Substitutions in an antibody Fv against a Desulfovibrio coiled-coil protein

Target, a coiled coil domain-containing protein from Desulfovibrio, possibly a single domain of it: MSDDKEKFGVHLEEQLKDWQHKLDESKSQAEKKGPDFLARYNAETEKLADLYEDVRYRLKLLRMSGGDAWSEMRVGIEKAFSELKKSVTTALEKF

Starting Fv, heavy and light variable domains: VH: EVQLVESGGGLVQPGGSLRLSCAASEITFSGYLLRWVRQAPGKGLEWVSDIWSFGATKYADSVKGRFSISRDNSKNTMYLQMSDLRAEDTAVYYCARIDRSVYTQNEVWGQGTTVTVSS VL: DIQMTQSPASLSASVGDRVTISCQASQDVSIELNWYQHKPGRAPKLLIFDMNALETGVPSRFSGSGSGTHFTLTISSLQPEDIATYYCLQTRRYPYTFGGGTKVEIK

Predicted structure:
Amino acid sequence: MSDDKEKFGVHLEEQLKDWQHKLDESKSQAEKKGPDFLARYNAETEKLADLYEDVRYRLKLLRMSGGDAWSEMRVGIEKAFSELKKSVTTALEKF
Amino acid sequence: EVQLVESGGGLVQPGGSLRLSCAASEITFSGYLLRWVRQAPGKGLEWVSDIWSFGATKYADSVKGRFSISRDNSKNTMYLQMSDLRAEDTAVYYCARIDRSVYTQNEVWGQGTTVTVSS
Amino acid sequence: DIQMTQSPASLSASVGDRVTISCQASQDVSIELNWYQHKPGRAPKLLIFDMNALETGVPSRFSGSGSGTHFTLTISSLQPEDIATYYCLQTRRYPYTFGGGTKVEIK
């Protein structure tokens, strides 16, 4: 049971890191397309810092939690992660 | 074995500009949060700015609109462009690479560069 | 903005003493409170992250506790190398803010 909790948390963190890498590459492409493109990229990604922090904060609470409370925390984490995923996907598709 | 080195500090008049650099060796900036923290003479530490790997930036209220943080991951370098400098910006400026992992922490700091704003 | 108030501003203690430093936040920061050690002429050093997690390589005499708006850093047995200024930092909400610092000296 705690093994499932750890796998869930670690998997999401790996996804966060993968997205950060992909976004870094996408920023390089936006820079090459010119200042207007870069400005739109920066505006779209500004929200991502707050969304990342919300997911990371919820993962910190999961790491520190015990027992059965983690089922309810999982729902909250998945909701926050889904919000972040939408924004990351939008940024990657536009640029 | 110094991994982060700040440079670009110096003496500047009020209203002037400086660009600080933070260069990494033997470690990468790619994928990490980067931070500037400063300490004015006789004062405590003050967080100045963060830049995320994907480019989002955050600033302390005291510098917002005057300072601009940027990064060039291909050069393993971060910058702080400071404009409209004021006496209260006099400080040692430290750069840091921050691992924002939930399950591990690793912070790497430079030794600082001094900015003096004086007429 | 979240204001962080540290107390005491300074303290003097003997080698081997138990030392406690307080940090008060003006708003709830949950567990997102770090402790740093800063020695003159050196870079700041992370000691404790997320309230009570000890950074790798930090001696076990350092510990953190608290949550919400009140936090403490404890040094269970003060050593000569612990002479420094200690800072809390909240990382719950931008802009991030340090406490004013606590200078620790050996008597």
């Amino acid at each position: 049971m705690s093994d499932d909790k750890e796998k869930f948390g670690v998997h999401l963190e790996e996804q966060l890191k993968d997205w950060q890498h992909k976004l870094d590459e996408s920023k390089s492409q936006a820079e090459k397309k010119g200042p207007d493109f870069l400005a739109r990229y920066n505006a779209e990604t500004e929200k991502l810092a707050d969304l990342y922090e919300d997911v990371r904060y919820r993962l910190k609470l999961l790491r520190m939690s015990g027992g059965d409370a983690w089922s309810e925390m999982r729902v909250g984490i998945e909701k926050a992660f889904s919000e972040l995923k939408k924004s990351v996907t939008t940024a990657l598709e536009k640029f | 074995e110094v991994q982060l080195v700040e440079s670009g500090g110096g003496l500047v008049q009020p209203g002037g500009s400086l660009r600080l650099s933070c260069a990494a060796s033997e470690i990468t900036f790619s994928g990490y949060l980067l931070r500037w923290v400063r300490q004015a003479p006789g004062k405590g530490l003050e967080w100045v700015s963060d830049i995320w790997s994907f480019g989002a930036t955050k600033y302390a209220d005291s510098v917002k609109g005057r300072f601009s943080i940027s990064r060039d991951n291909s050069k393993n370098t971060m910058y702080l462009q400071m404009s409209d400098l004021r006496a209260e910006d006099t400080a040692v400026y430290y750069c840091a690479r921050i691992d924002r992992s939930v399950y591990t922490q690793n912070e790497v700091w430079g030794q600082g560069t001094t900015v003096t704003v004086s007429s | 903005d979240i204001q962080m108030t540290q107390s005491p501003a300074s303290l003097s203690a003997s080698v081997g003493d138990r030392v406690t430093i307080s940090c008060q936040a003006s708003q709830d920061v949950s567990i997102e409170l770090n402790w740093y050690q800063h020695k003159p002429g050196r870079a700041p050093k992370l000691l404790i992250f997320d309230m009570n997690a000890l950074e790798t390589g930090v001696p076990s005499r350092f510990s953190g506790s608290g949550s919400g708006t009140h936090f403490t850093l404890t040094i269970s047995s003060l050593q000569p190398e612990d002479i420094a200024t200690y800072y809390c930092l909240q990382t719950r909400r931008y802009p991030y803010t340090f406490g004013g610092g606590t200078k620790v000296e050996i008597k």

The site was helical. The heavy chain met target Gln20 and Asp24, a largely nonpolar patch of Leu23, Leu48, Ala49 and Tyr52, and a stretch including Glu13, Arg56 and Arg63. The light chain lay mainly against target Tyr57, Lys60, Leu61 and Met64. Numbering is sequential along each chain.

All structures and outcomes here were computed, the outcomes from a predicted interface score, and none was confirmed by experiment. Each mutant was made from and compared with the best design so far, the incumbent.

Heavy S53N/S101V was inferior to the starting design by the score. In CDR-H2, Ser53 had hydrogen-bonded to target Gln20, whereas asparagine reached that residue's backbone and leaned on Asp24. In CDR-H3, Val101 traded a hydrogen bond to target Lys17 for packing against Glu13 and Lys17, charged neighbours that may suit a hydroxyl better. Heavy Asp99 gained a salt bridge to Lys17, but light Tyr96 lost its bond to target Glu53.

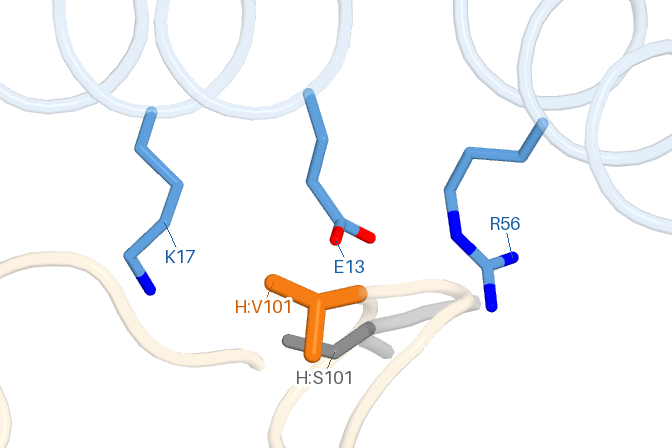
Heavy S101V beside target Glu13, Lys17 and Arg56, with the old side chain gray, the new one orange and target residues blue. In every panel, a dashed line is a polar contact in that particular model; the description keeps to bonds found in a majority of the models.

Heavy F54N/Y103L was far inferior. Phe54 of CDR-H2 had packed against target Gln20, Leu23, Leu48, Ala49 and Tyr52, and Tyr103 of CDR-H3 against Gly9 and Arg63. The mutant could not be placed reliably, so its contacts were unknown. A small amide seemed a poor match for that nonpolar patch, though either substitution could have contributed.

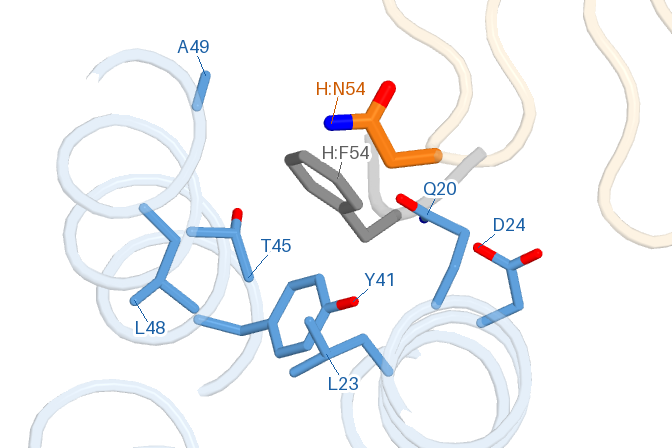
Heavy F54N with target Gln20, Leu23, Leu48 and Ala49.

Heavy F54M with light R92W scored level with the incumbent. Met54 kept target Gln20, Ala49 and Tyr52 and added Thr45, while giving up both leucines. Trp92 in CDR-L3 rested on target Tyr57 as arginine had. Heavy Trp52 lost some packing and heavy Lys58 its salt bridge to target Asp50, yet a flexible, nonpolar methionine apparently stood in adequately for the ring.

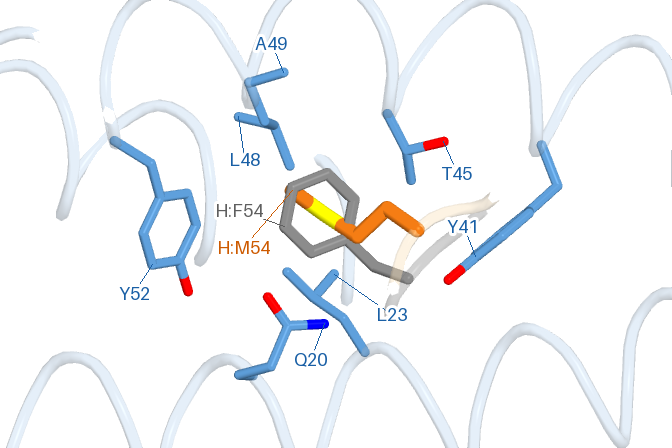
Heavy F54M with target Gln20, Thr45, Ala49 and Tyr52.

Heavy S30G/F54Y proved far inferior by the score. Glycine removed the hydrogen bond from CDR-H1 to target Asp24. Tyr54 held Leu48, Ala49 and Tyr52 but left Gln20 and Leu23, perhaps because its hydroxyl was awkward to bury. Heavy Trp52 and Lys58 suffered the same losses as in the methionine mutant, so those alone did not explain the drop.

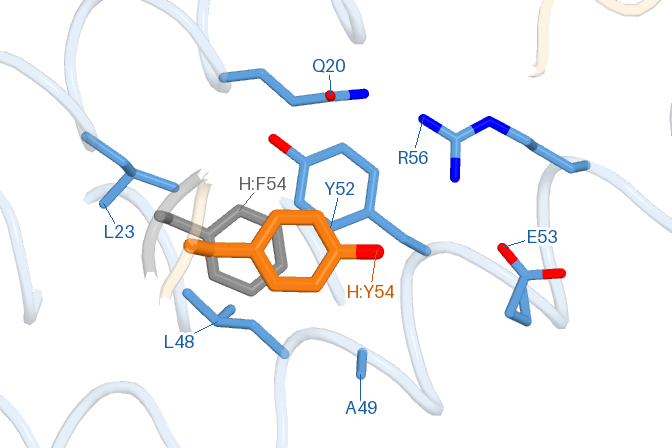
Heavy F54Y with target Leu23, Leu48, Ala49 and Tyr52.

Heavy S53Q/V102W came out inferior. Gln53 still hydrogen-bonded to target Gln20. Val102 in CDR-H3 had packed among target Arg56, Leu59, Lys60 and Arg63; tryptophan kept the backbone bonds and reached Glu6, Gly9 and Leu62, but left Arg56 and Lys60. Its bulk may have disturbed the loop, since heavy Ser101 lost Lys17 and heavy Tyr103 shifted from Gly9 and Arg63 to Glu6.

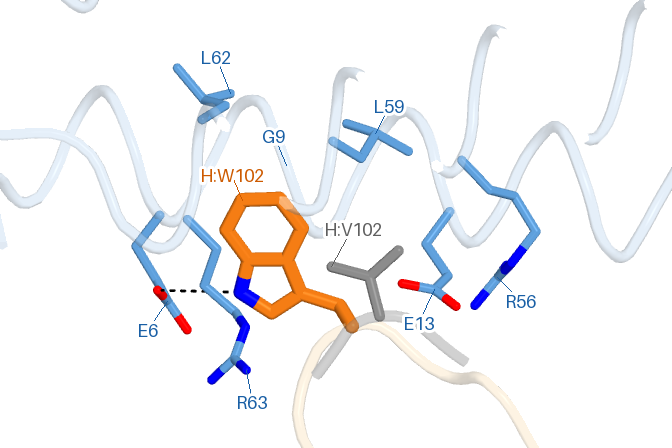
Heavy V102W with target Glu6, Gly9, Leu59, Leu62 and Arg63.

Heavy S30H with light F49Q left the score essentially unchanged. His30 exchanged the serine's bond to target Asp24 for one to His21, and packed against His21, Asp24 and Glu25. This polar surface evidently had room for a larger polar residue. Light Phe49, in the framework, had only grazed target Arg63, so little was lost when glutamine made no lasting contact.

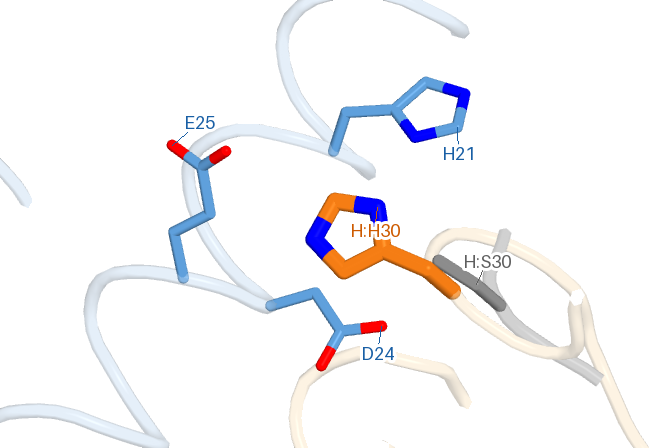
Heavy S30H with target His21, Asp24 and Glu25.

Heavy Y103R with light F49I was likewise neither superior nor inferior. Where tyrosine had packed on target Gly9 and Arg63, Arg103 formed salt bridges with Glu6 and Glu13. It also brought its positive charge close to Arg63, and heavy Ser101 and Val102 lost their hydrogen bonds, so gains and losses may have cancelled. Ile49 had no persistent contact with the target.

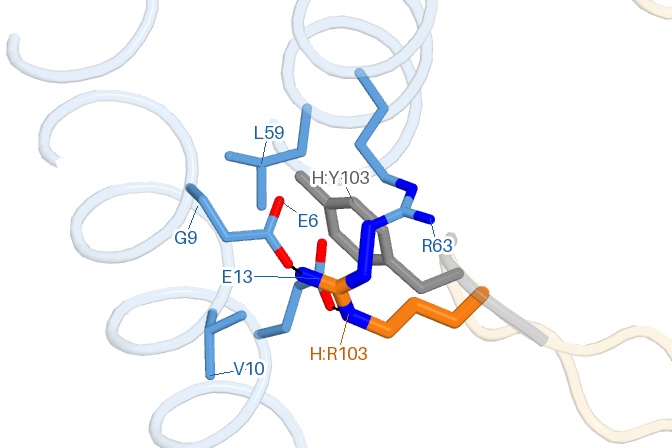
Heavy Y103R with target Glu6, Glu13 and Arg63.

Light S30T/R92K was inferior by the score. Ser30 in CDR-L1 and Arg92 had both packed on target Tyr57, the serine also hydrogen-bonding to it, and neither replacement held a steady contact. Light Ile31 lost target Leu61, and light Tyr96 lost Glu53. Although chemically conservative, the pair appeared to loosen the light chain's hold around Tyr57.

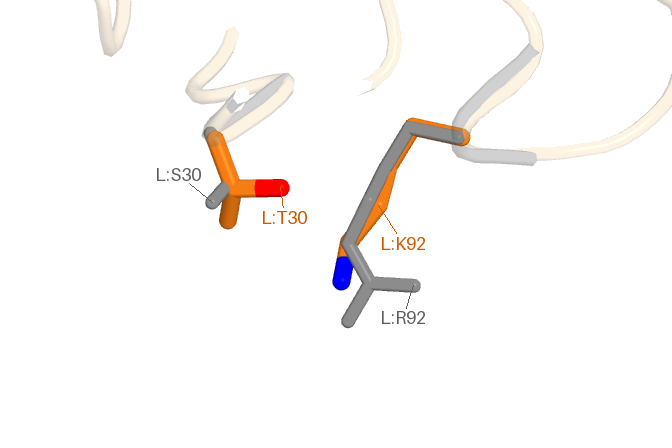
Light S30T/R92K, with the old binder laid onto the new pose and no target residue near enough to draw.

Heavy G55K/Y103P also scored as inferior. Gly55 in CDR-H2 had merely brushed target Lys27, while lysine packed against it and formed a salt bridge with Glu31. Pro103 retained Arg63 but not Gly9. Proline restricts the backbone, which might explain why nearby heavy Val102 lost its backbone bond to Arg63 and heavy Arg100 its packing on Arg56.

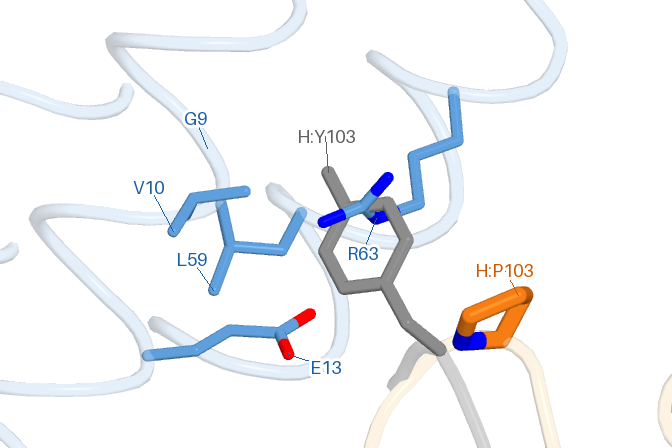
Heavy Y103P with target Gly9, Glu13 and Arg63.

Heavy F54H/V102R was far inferior, and no dependable model of the complex emerged. It put a polar ring where phenylalanine had covered the nonpolar patch, and a positive charge where valine had sat among target Arg56, Lys60 and Arg63. Both were plausible liabilities, but their effects could not be separated.

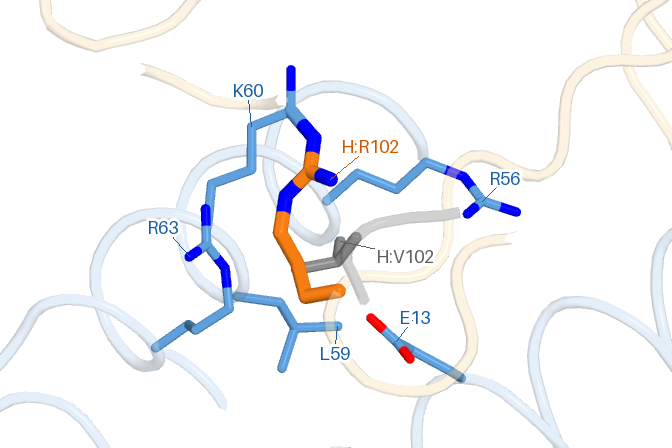
Heavy V102R with target Arg56, Leu59, Lys60 and Arg63.

By the score, heavy S53H/T57V was inferior. His53 packed against target Gln20 without the serine's hydrogen bond, while position 57, also in CDR-H2, only skimmed target Glu46 with either side chain. Light Glu32 lost packing on target Lys60 and light Tyr96 its bond to Glu53, hinting that a larger residue at 53 shifted the whole Fv.

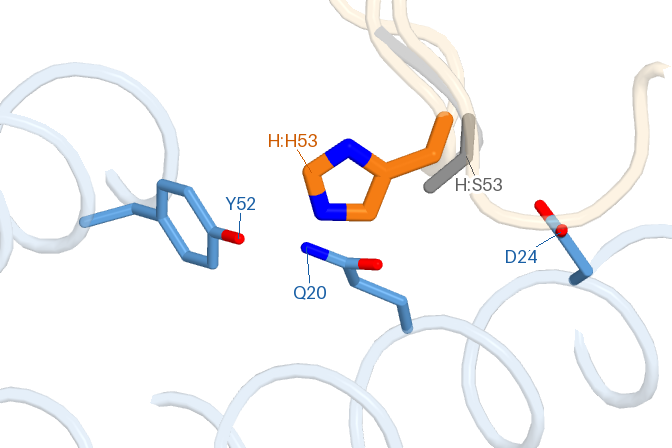
Heavy S53H with target Gln20, Asp24 and Tyr52.

Heavy V102T with light Y96W was on a par with the incumbent. Threonine, shaped much like valine, kept target Arg56 and Leu59 and hydrogen-bonded to Glu13, though it gave up Lys60 and Arg63. Trp96 in CDR-L3 lost the tyrosine's bond to target Glu53, which therefore looked dispensable. Light Glu32 gained a salt bridge with Arg56, possibly offsetting several lost CDR-H3 contacts.

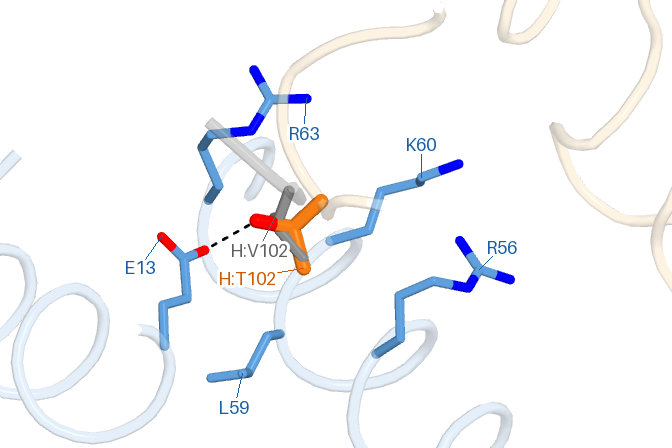
Heavy V102T with target Glu13, Arg56 and Leu59.

Heavy W52F/Q105E was superior by the score and became the incumbent. In CDR-H2, the smaller Phe52 kept target Ala49 and Glu53 but, in this model, not Tyr52. Position 105 in CDR-H3 made no steady contact before or after, and heavy Ser101 switched its hydrogen bond from target Lys17 to Glu13. These contacts did not account for the gain, although added negative charge might have suited the target's nearby basic residues.

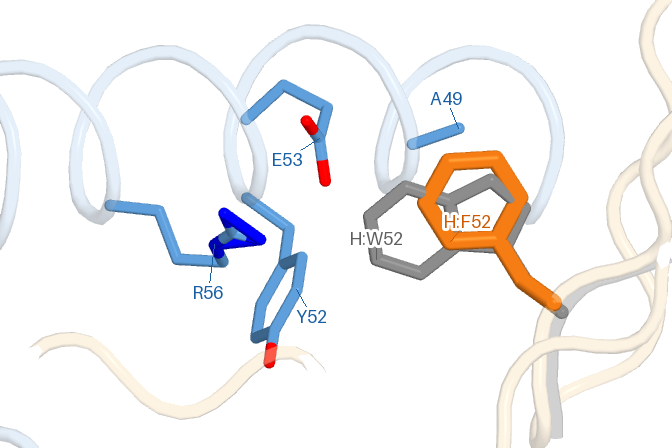
Heavy W52F with target Ala49, Tyr52 and Glu53.

On that background, heavy S53Y/S101A was inferior. Ser53 now only grazed target Gln20 and Asp24, whereas tyrosine hydrogen-bonded to Gln20 and packed against Gln20 and Tyr52. Ala101 gave up the bond to target Glu13 and made a backbone bond to Arg56, and light Ile31 lost Leu61. Bulk at 53, the missing hydroxyl at 101, or both may have outweighed the new contacts.

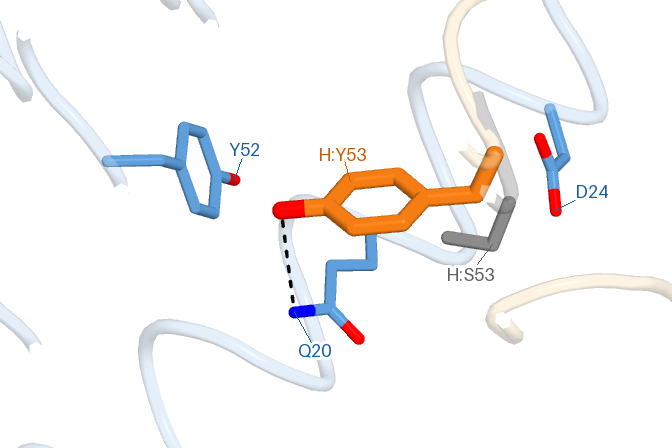
Heavy S53Y with target Gln20, Asp24 and Tyr52.

Heavy R100K with light I31M made no real difference to the score. Lys100 in CDR-H3 preserved the salt bridge to target Glu53 and the packing on Arg56, losing the backbone bond to the latter. Met31 in CDR-L1 retained target Lys60, Leu61 and Met64 and added Tyr57. Keeping a positive charge at one position and a nonpolar side chain at the other seemed sufficient.

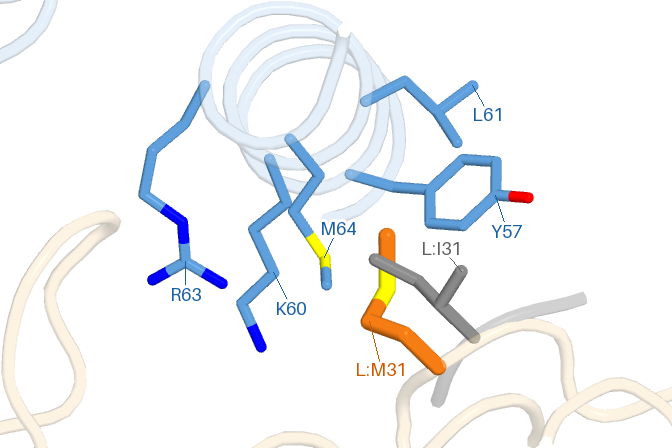
Light I31M with target Tyr57, Lys60, Leu61 and Met64.

Heavy G31Y/K58R was superior and took over as the incumbent. Gly31 in CDR-H1 had scarcely reached target Gln20, but tyrosine packed against Lys17, Gln20 and His21 and hydrogen-bonded to His21. In CDR-H2, Lys58 had paired with target Asp50 alone, while arginine's broader charged group bridged both Glu46 and Asp50. Heavy Ser53 also regained its bond to Gln20. Either substitution, or both, could have supplied the gain.

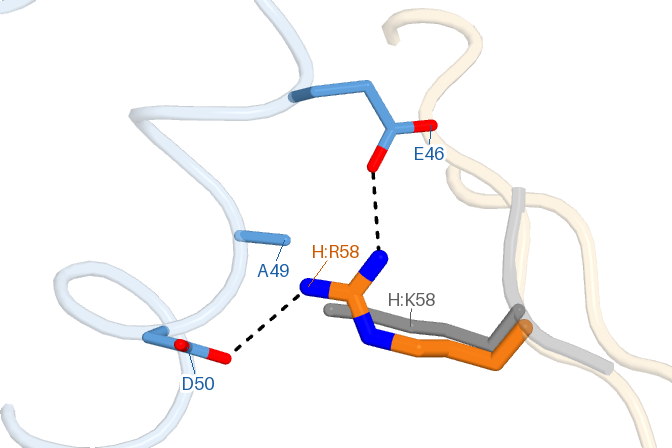
Heavy K58R with target Glu46, Ala49 and Asp50.

Heavy F54L with light D50S was far inferior by the score. Leu54 kept target Leu23 and Thr45 but lost Leu48, Ala49 and Tyr52, and its backbone bonded to Lys27 instead of Tyr41 and Thr45. In CDR-L2, serine abolished the aspartate's salt bridges to target Lys60 and Arg63. Both chains thus lost a likely anchor at once, leaving the share of each unknown.

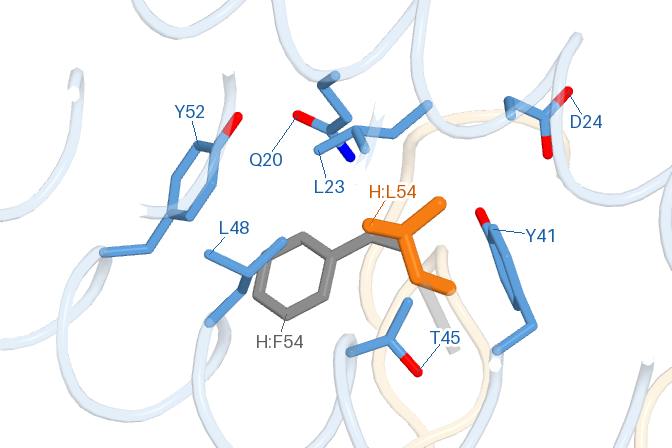
Heavy F54L with target Leu23, Thr45, Leu48 and Tyr52.

The best design carried heavy G31Y/W52F/K58R/Q105E and the original light chain. It was far superior to the start by the score, with a confidently predicted interface in which heavy Glu105 now formed a salt bridge with target Arg56.

Its sequence was: VH: EVQLVESGGGLVQPGGSLRLSCAASEITFSYYLLRWVRQAPGKGLEWVSDIFSFGATRYADSVKGRFSISRDNSKNTMYLQMSDLRAEDTAVYYCARIDRSVYTENEVWGQGTTVTVSS VL: DIQMTQSPASLSASVGDRVTISCQASQDVSIELNWYQHKPGRAPKLLIFDMNALETGVPSRFSGSGSGTHFTLTISSLQPEDIATYYCLQTRRYPYTFGGGTKVEIK

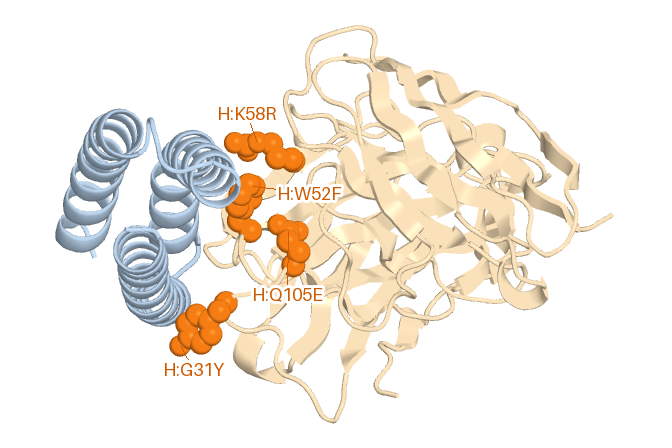
The final complex, with the target pale blue, the binder pale orange and side chains that differ from the start as orange spheres.

The predictions favored phenylalanine at heavy 54 over target Leu23, Leu48, Ala49 and Tyr52, flanked by Phe52 and a small Ser53. They favored tyrosine at heavy 31 against Lys17, Gln20 and His21, and a compact, uncharged valine or threonine at heavy 102. Charges were best matched to the target's, with arginine at heavy 58 for Glu46 and Asp50, arginine or lysine at heavy 100 for Glu53, and acids at heavy 105 for Arg56 and at light 32 and 50 for Lys60 and Arg63. The light chain also did well with Ser30 and a large residue at 92 on Tyr57, and a nonpolar residue at 31 on Leu61 and Met64.

Because substitutions always came in pairs, these preferences remain inferences. On that footing, the predictions argued against enlarging heavy Ser53, removing the hydroxyl of heavy Ser101, placing bulk or positive charge at heavy 102 or proline at heavy 103, and taking the charge from light Asp50. Above all they argued against replacing heavy Phe54, where methionine was the only alternative tried whose mutant held level.